Substitutions in a minibinder against a Limosilactobacillus amino acid biosynthesis protein

Target sequence: MIIHTLGPAETDSYQAAVTYIRKQHLDAQIKLHPSFEDIYQHLDQLTDNYLIVPAAFKNQQGDSWGDLHYRYIKQLQLVDSLVTNLASLVLLQRTDTSSCVAYTHAATQELLLESVNEKVTIVTVPSKYEAYQRFIDGGRFTLTSKKFVRLTSKIQIKEEYTAKMLWGIYRIRGGIRDEKIAAS

Starting binder sequence: QLTLRERAYYRFIEALDYLFENGYSVPADLIQSFLELLSMPDEDFEEFYDALFDALRRIAGGDPDFFDRFQ

Structure prediction before any mutation:
């Protein structure tokens, strides 16, 4: 049994596949791809394999499960689902600084502003890892991934944010036209 | 701020998570109907969503913790 999903191994998609295999006691291999589009473009070559994909609600930025679900509805059969927690974000505060600077990725800037109860100067950074590093070097707050955090007596977790994700498990089938050709 | 549709989406997922963690069986067809609802464009969303959520309530039966949490 081969289960296809988005890589690399640090993704929530990989963790969802690992969780599914363990929960179902499967003897399965996980094949990681650089994008879900890479999987969808090769479905003809993946017949009887499985796909794990997030069932995210479509937003203005075009997150793609819903569009691809309908586009490939004849080639994919939903056979199961699971819910997982996504990787946690944490709001950290340093107690040993007079700085008013908060480091965050631009995408989480509004969440940080809503979560702090004091005036801060936002400095946006290109990654959650850099947000943490700059916070350690001299910041008051950061919004970063829990996995980077090394707590000290001077660093407090003020908030933790966890979101749930619904994952669809699809059997990949050759479509009606492909099945008819193979049967002939 | 989450839209009404986004709040409905997360509420449905929280209910599914409860059902899965408590050993209830949820048919794949119900989950597929919910996923198809997410692409439904218009004013019929709330009626179809309510029907799907009522199906989850029927799966929960008389589970009082489900009813307390997911009125």
């Amino acid at each position: 049994m081969i289960i296809h999903t988005l890589g690399p191994a640090e993704t929530d998609s990989y963790q969802a596949a690992v969780t599914y295999i363990r929960k179902q006691h499967l003897d399965a291999q996980i094949k990681l791809h650089p994008s879900f589009e890479d999987i969808y473009q090769h479905l003809d070559q993946l017949t009887d394999n499985y796909l794990i994909v997030p069932a995210a609600f479509k937003n203005q930025q075009g997150d793609s499960w819903g569009d691809l679900h309908y586009r490939y509805i004849k080639q994919l059969q939903l056979v199961d689902s699971l819910v997982t927690n996504l990787a946690s974000l944490v709001l950290l505060q340093r107690t040993d600084t007079s700085s008013c600077v908060a480091y965050t990725h631009a995408a989480t800037q509004e969440l940080l502003l809503e979560s702090v109860n004091e005036k801060v100067t936002i400095v946006t950074v290109p990654s959650k890892y850099e947000a943490y590093q700059r916070f350690i070097d001299g910041g008051r707050f950061t919004l970063t991934s829990k996995k980077f955090v090394r707590l000290t007596s001077k660093i407090q977790i003020k908030e933790e944010y966890t979101a749930k994700m619904l994952w669809g498990i699809y059997r990949i089938r050759g479509g009606i036209r492909d099945e008819k050709i193979a049967a002939s | 701020q989450l839209t009404l549709r986004e709040r409905a989406y997360y509420r449905f997922i929280e209910a599914l998570d409860y059902l899965f963690e408590n050993g209830y069986s949820v048919p794949a067809d119900l989950i597929q109907s919910f996923l198809e609802l997410l692409s439904m464009p218009d004013e019929d969303f709330e009626e179809f969503y309510d029907a799907l959520f009522d199906a989850l309530r029927r799966i929960a039966g008389g589970d009082p913790d489900f009813f307390d949490r997911f009125q």

The target is an amino acid biosynthesis protein from Limosilactobacillus, and the binder is a 71-residue miniprotein. The target site combines a helical stretch (W65, G66, H69, Y70), strand residues (L78 to V83, K164 to L166) and a loop (A55 to F57). At the start, the binder's first helix reaches the loop, V83, K164 and L166, while its second lies mainly along the target helix, L78 and S81.

All structures and changes in binding here are predictions, not measurements. Each variant is built on the best design so far, the incumbent, and compared with it. Substituted positions always belong to the binder.

1. Changing E to A at position 6 and D to E at position 17 gives a poorer predicted binder. In the starting design, E6 rests against target F57, while D17 touches target V83 and forms a salt bridge with K164. The variant cannot be placed reliably on the target, so its contacts offer no explanation.

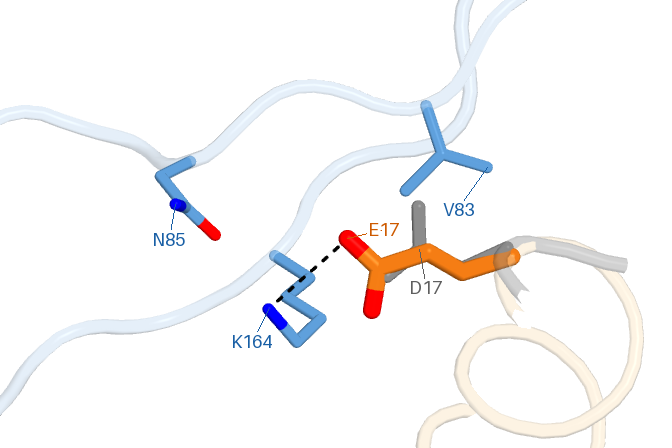
D to E at position 17 near target V83, N85 and K164, with the old side chain in gray, the new one in orange and target residues in blue. Here and below, any dashes link polar atoms that lie close in one sampled model; the description keeps to bonds found in a majority of the models.

2. With A to V at position 28 and Q to L at position 32, computed binding goes up sharply. A28 only grazed target L78 and V79, whereas valine sits against both. Position 32 leaves target H69 and joins it on L78. Both new side chains are hydrophobic, so better burial of this nonpolar strand patch is a likely reason. Binder L35 also gains target G66, while E6 and Y9 lose F57 and Y9 loses its hydrogen bond to the A55 backbone. This variant becomes the incumbent.

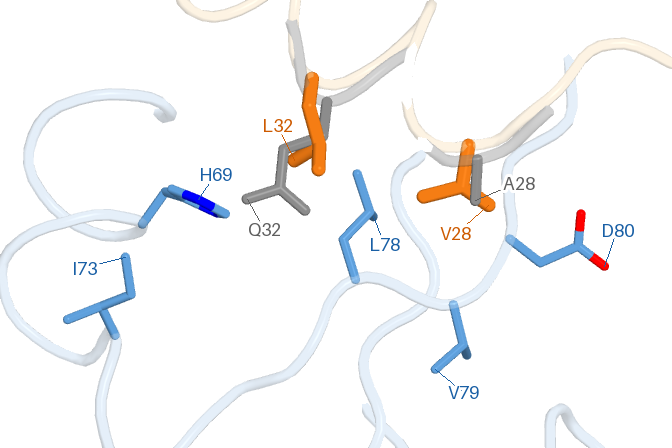
A to V at position 28 and Q to L at position 32, with target H69, I73, L78, V79 and D80.

3. Substituting L to K at position 35 and L to V at position 38 is predicted to be strongly deleterious. L35 lies against target W65, G66, H69 and Y70, and L38 against W65. No dependable binding geometry emerges for the variant. Burying a charge among these rings would probably be costly, and valine has less reach than leucine.

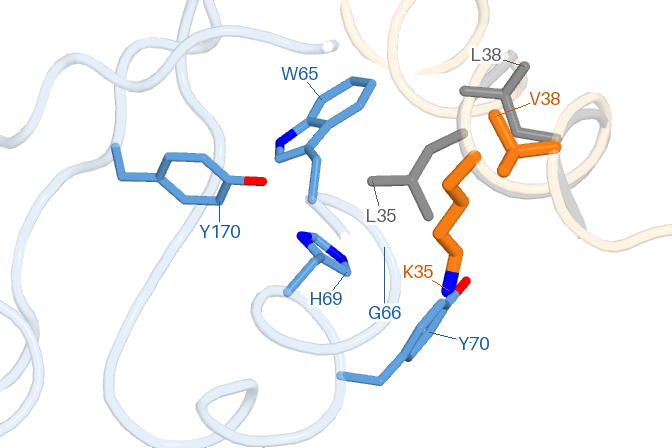
L to K at position 35 and L to V at position 38, overlaid on the earlier design's pose, with target W65, G66, H69, Y70 and Y170.

4. The variant with L to F at position 35 and L to P at position 38 ranks far lower. F35 retains only target W65, and P38 makes no consistent contact. Binder V28 also loses target V79, and I31 loses L78 and S81. A rigid ring may fit poorly at 35, and proline, lacking a backbone NH, may distort the second helix.

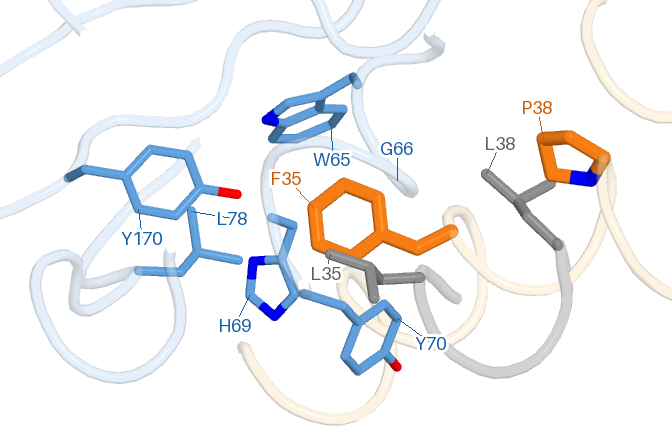
L to F at position 35 and L to P at position 38, with target W65, G66, H69, Y70, L78 and Y170.

5. Together, L to M at position 35 and S to M at position 39 are predicted to stabilize the complex. M35 keeps leucine's partners. S39 had no lasting contact in the incumbent, but M39 reaches target G66 and Y70, and binder I31 gains W65. Long, flexible methionines plausibly mold to the aromatic rings and cover G66, which has no side chain. The pair is carried forward, with the share of each unknown.

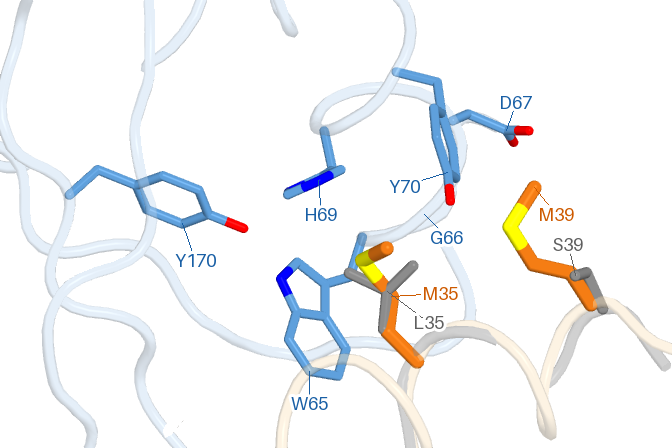
L to M at position 35 and S to M at position 39, with target W65, G66, D67, H69, Y70 and Y170.

6. Changing S to A at position 33 and F to M at position 53 yields a better predicted binder. Neither position, in the second and third helices respectively, consistently touches the target before or after, so contacts do not explain the gain. Alanine favors helices more than serine, which might help the binder's own fold. Both substitutions enter the incumbent.

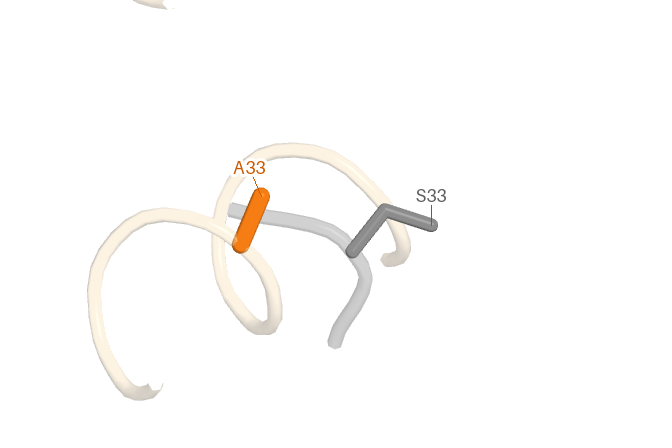
S to A at position 33, with no target residue near enough to be drawn.

7. Computed binding goes down with F to Y at position 34 and L to F at position 38. Y34 keeps target L166 and adds W65, and F38 stays on W65, but binder M39 loses G66. The larger side chains may crowd the tryptophan, so an added contact need not be an improvement. The incumbent stays.

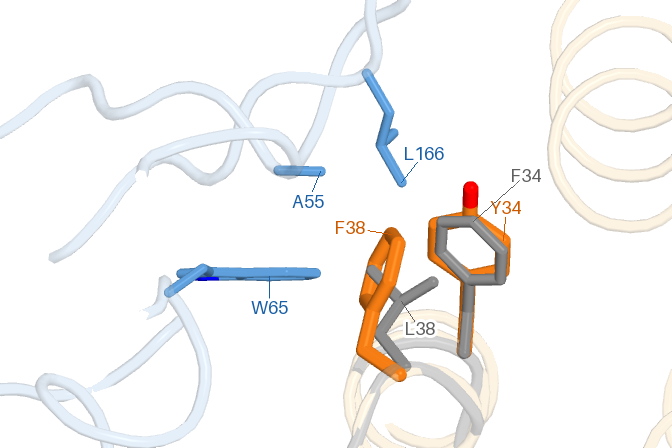
F to Y at position 34 and L to F at position 38, with target A55, W65 and L166.

8. Pairing F to L at position 20 with E to I at position 36 gives a much poorer predicted binder. F20 covers target L82 and V83, whereas leucine just brushes V83. E36 lies against target Y70 and hydrogen-bonds to it, but isoleucine cannot make that bond and hardly reaches the ring. Binder L16 picks up V83, apparently too little to compensate.

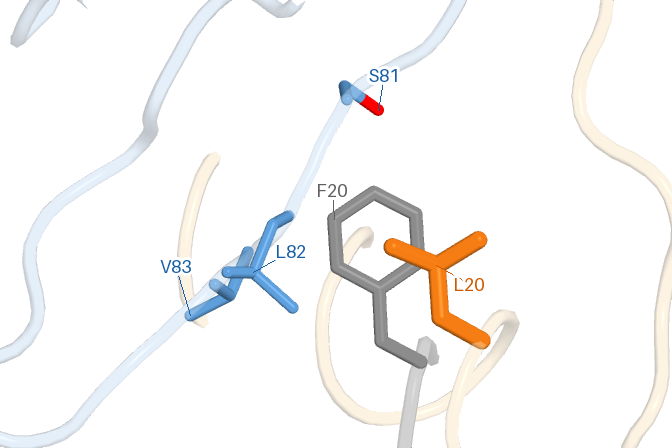
F to L at position 20, with target S81, L82 and V83.

9. D to N at position 17 and M to S at position 35 are predicted to destabilize the complex severely. The variant's placement is too uncertain to read contacts from. On chemical grounds, neutral asparagine cannot preserve the salt bridge to target K164, and serine is probably too small and polar to replace methionine against W65, H69 and Y70.

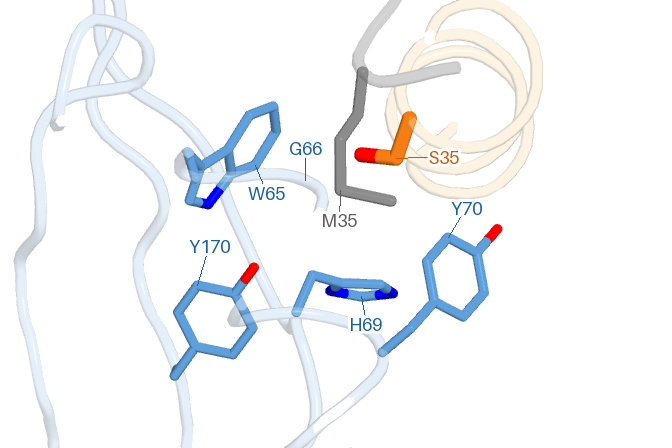
M to S at position 35, with target W65, G66, H69, Y70 and Y170.

10. With I to V at position 13 and E to N at position 14, the design ranks lower. V13 keeps target V83 and K164 but loses L166. N14 still touches K164, without glutamate's complementary charge. Reduced packing or weaker electrostatic attraction could be responsible, despite a new hydrogen bond from binder Y9 to the target L166 backbone.

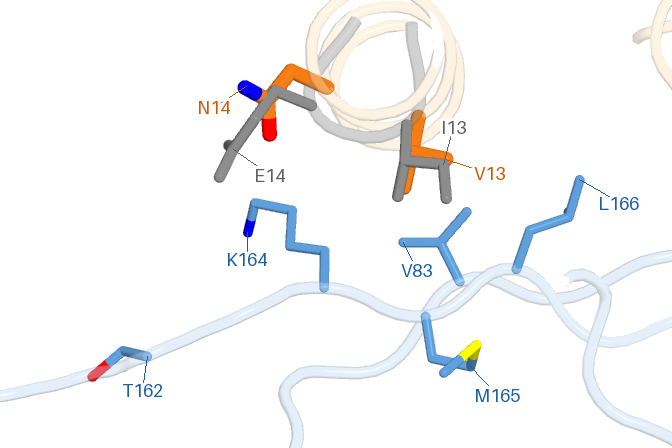
I to V at position 13 and E to N at position 14, with target V83, T162, K164, M165 and L166.

11. Computed binding drops steeply for F to K at position 20 and M to A at position 35. K20 keeps target V83, trades L82 for S81, and hydrogen-bonds to that serine's side chain and backbone. A35 retains only W65. Binder I13 loses V83, while R5 and E6 reach target F57 and Y9 bonds to the A55 backbone. These additions seem a poor exchange for the lost hydrophobic packing.

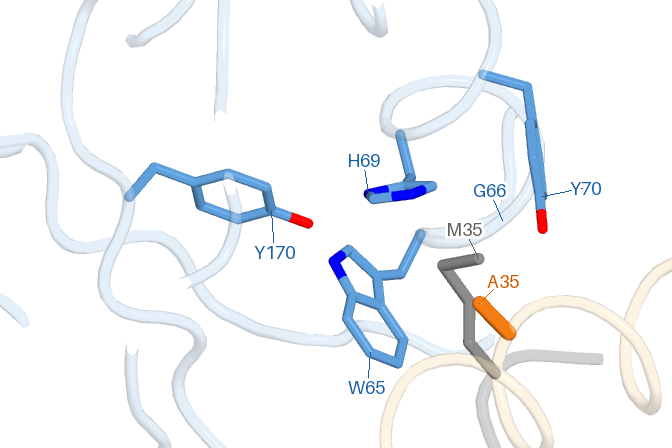
M to A at position 35, with target W65, G66, H69, Y70 and Y170.

12. The combination of Y to R at position 9 and E to D at position 36 is predicted to be about neutral. Y9 only skims target A55, A56 and M165, and arginine skims A56, so little appears to be at stake there. D36 no longer lies against target Y70 but keeps the hydrogen bond, suggesting that a shorter acid suffices. The incumbent is retained.

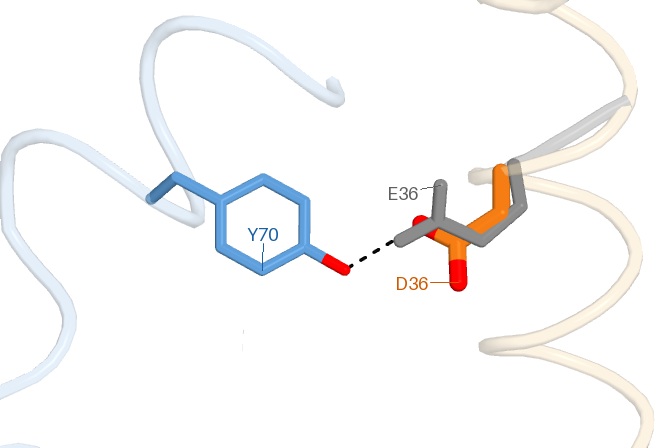
E to D at position 36, with target Y70.

13. D to E at position 17 with E to M at position 36 is predicted to be deleterious. E17 preserves the contact with target V83 and the salt bridge with K164, although binder I13 loses K164. M36 gives up the hydrogen bond to target Y70 and scarcely meets it. That loss is a plausible cause, but the longer acid at 17 also appeared in variant 1 and may contribute.

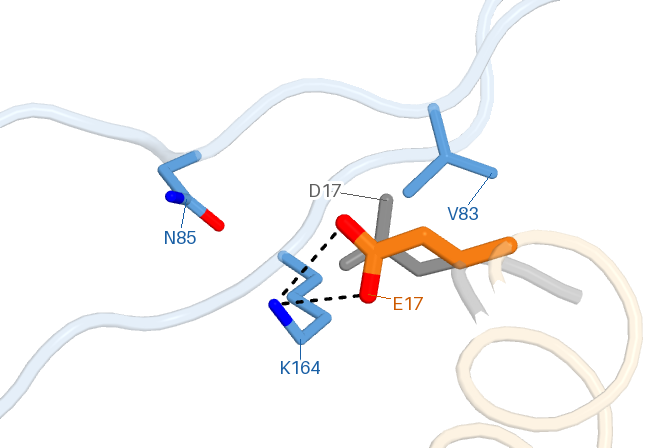
D to E at position 17, with target V83, N85 and K164.

14. The variant carrying Q to M at position 1 and F to L at position 20 ranks lower. The terminal residue goes from no regular contact to a glancing one with target E110. L20 loses target L82 and only grazes S81 and V83, while binder L16 replaces I13 on V83. With variant 8, this suggests that leucine cannot cover the strand as phenylalanine does.

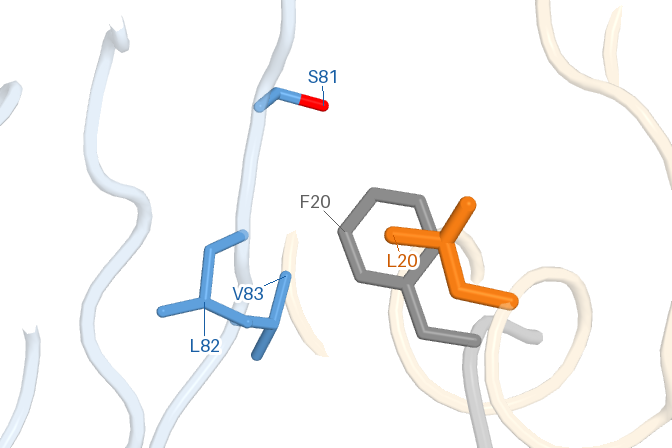
F to L at position 20, with target S81, L82 and V83.

15. For I to V at position 13 and M to I at position 35, computed binding falls markedly. This time V13 keeps all of isoleucine's partners. I35 holds target W65, H69 and Y70 but loses G66. Binder L38 loses W65 and M39 loses Y70, while Y9 gains a hydrogen bond to the A55 backbone. Isoleucine branches next to the backbone, which may disturb how the second helix sits, though the valine could share responsibility.

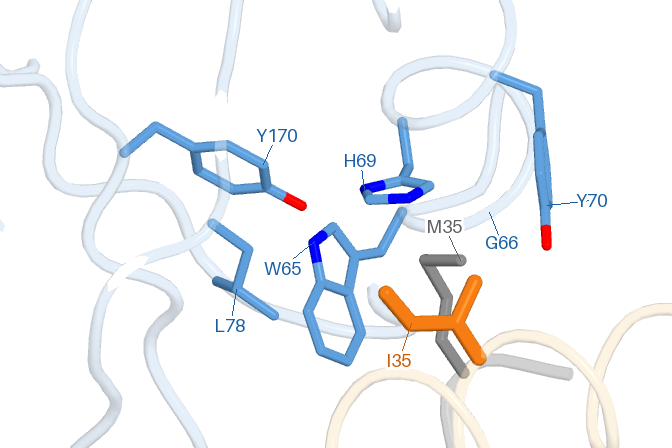
M to I at position 35, with target W65, G66, H69, Y70, L78 and Y170.

The best design overall is variant 6, a far better predicted binder than the start, with a confidently modelled interface. It carries A to V at position 28, Q to L at 32, S to A at 33, L to M at 35, S to M at 39 and F to M at 53.

Final binder sequence: QLTLRERAYYRFIEALDYLFENGYSVPVDLILAFMELLMMPDEDFEEFYDALMDALRRIAGGDPDFFDRFQ

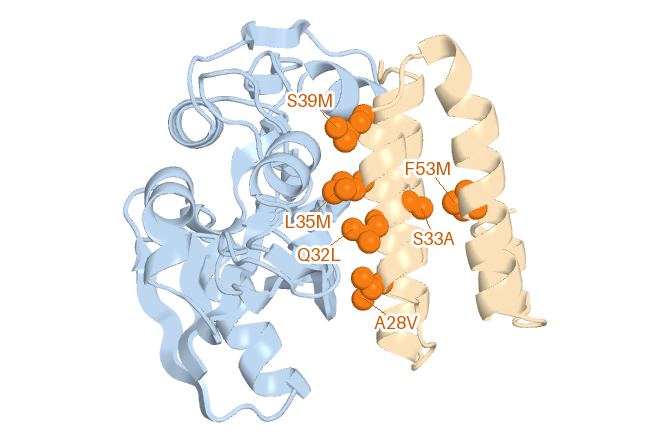
The final complex, with the target in pale blue, the binder in pale orange and the side chains that differ from the start as orange spheres.

Because the substitutions came in pairs, preferences at single positions are inferences. The predictions favor a largely hydrophobic second helix: V28, I31 and L32 over the strand around target L78, F34 on L166, and M35, L38 and M39 along W65 to Y70. Position 35 appears to need methionine or leucine, since variants with small, charged, aromatic or beta-branched residues there all rank far lower. On the first helix, they favor I13 and L16 against target L166 and an aromatic F20 over L82 and V83.

Acids are favored at the polar contacts: D17, with E14 nearby, at target K164, and glutamate or aspartate at 36 to hydrogen-bond with Y70. Contact with the A55 to F57 loop seems dispensable. The predictions argue against shrinking 13 or 20, adding bulk at 34 and 38 together, placing valine or proline at 38, and making 36 hydrophobic.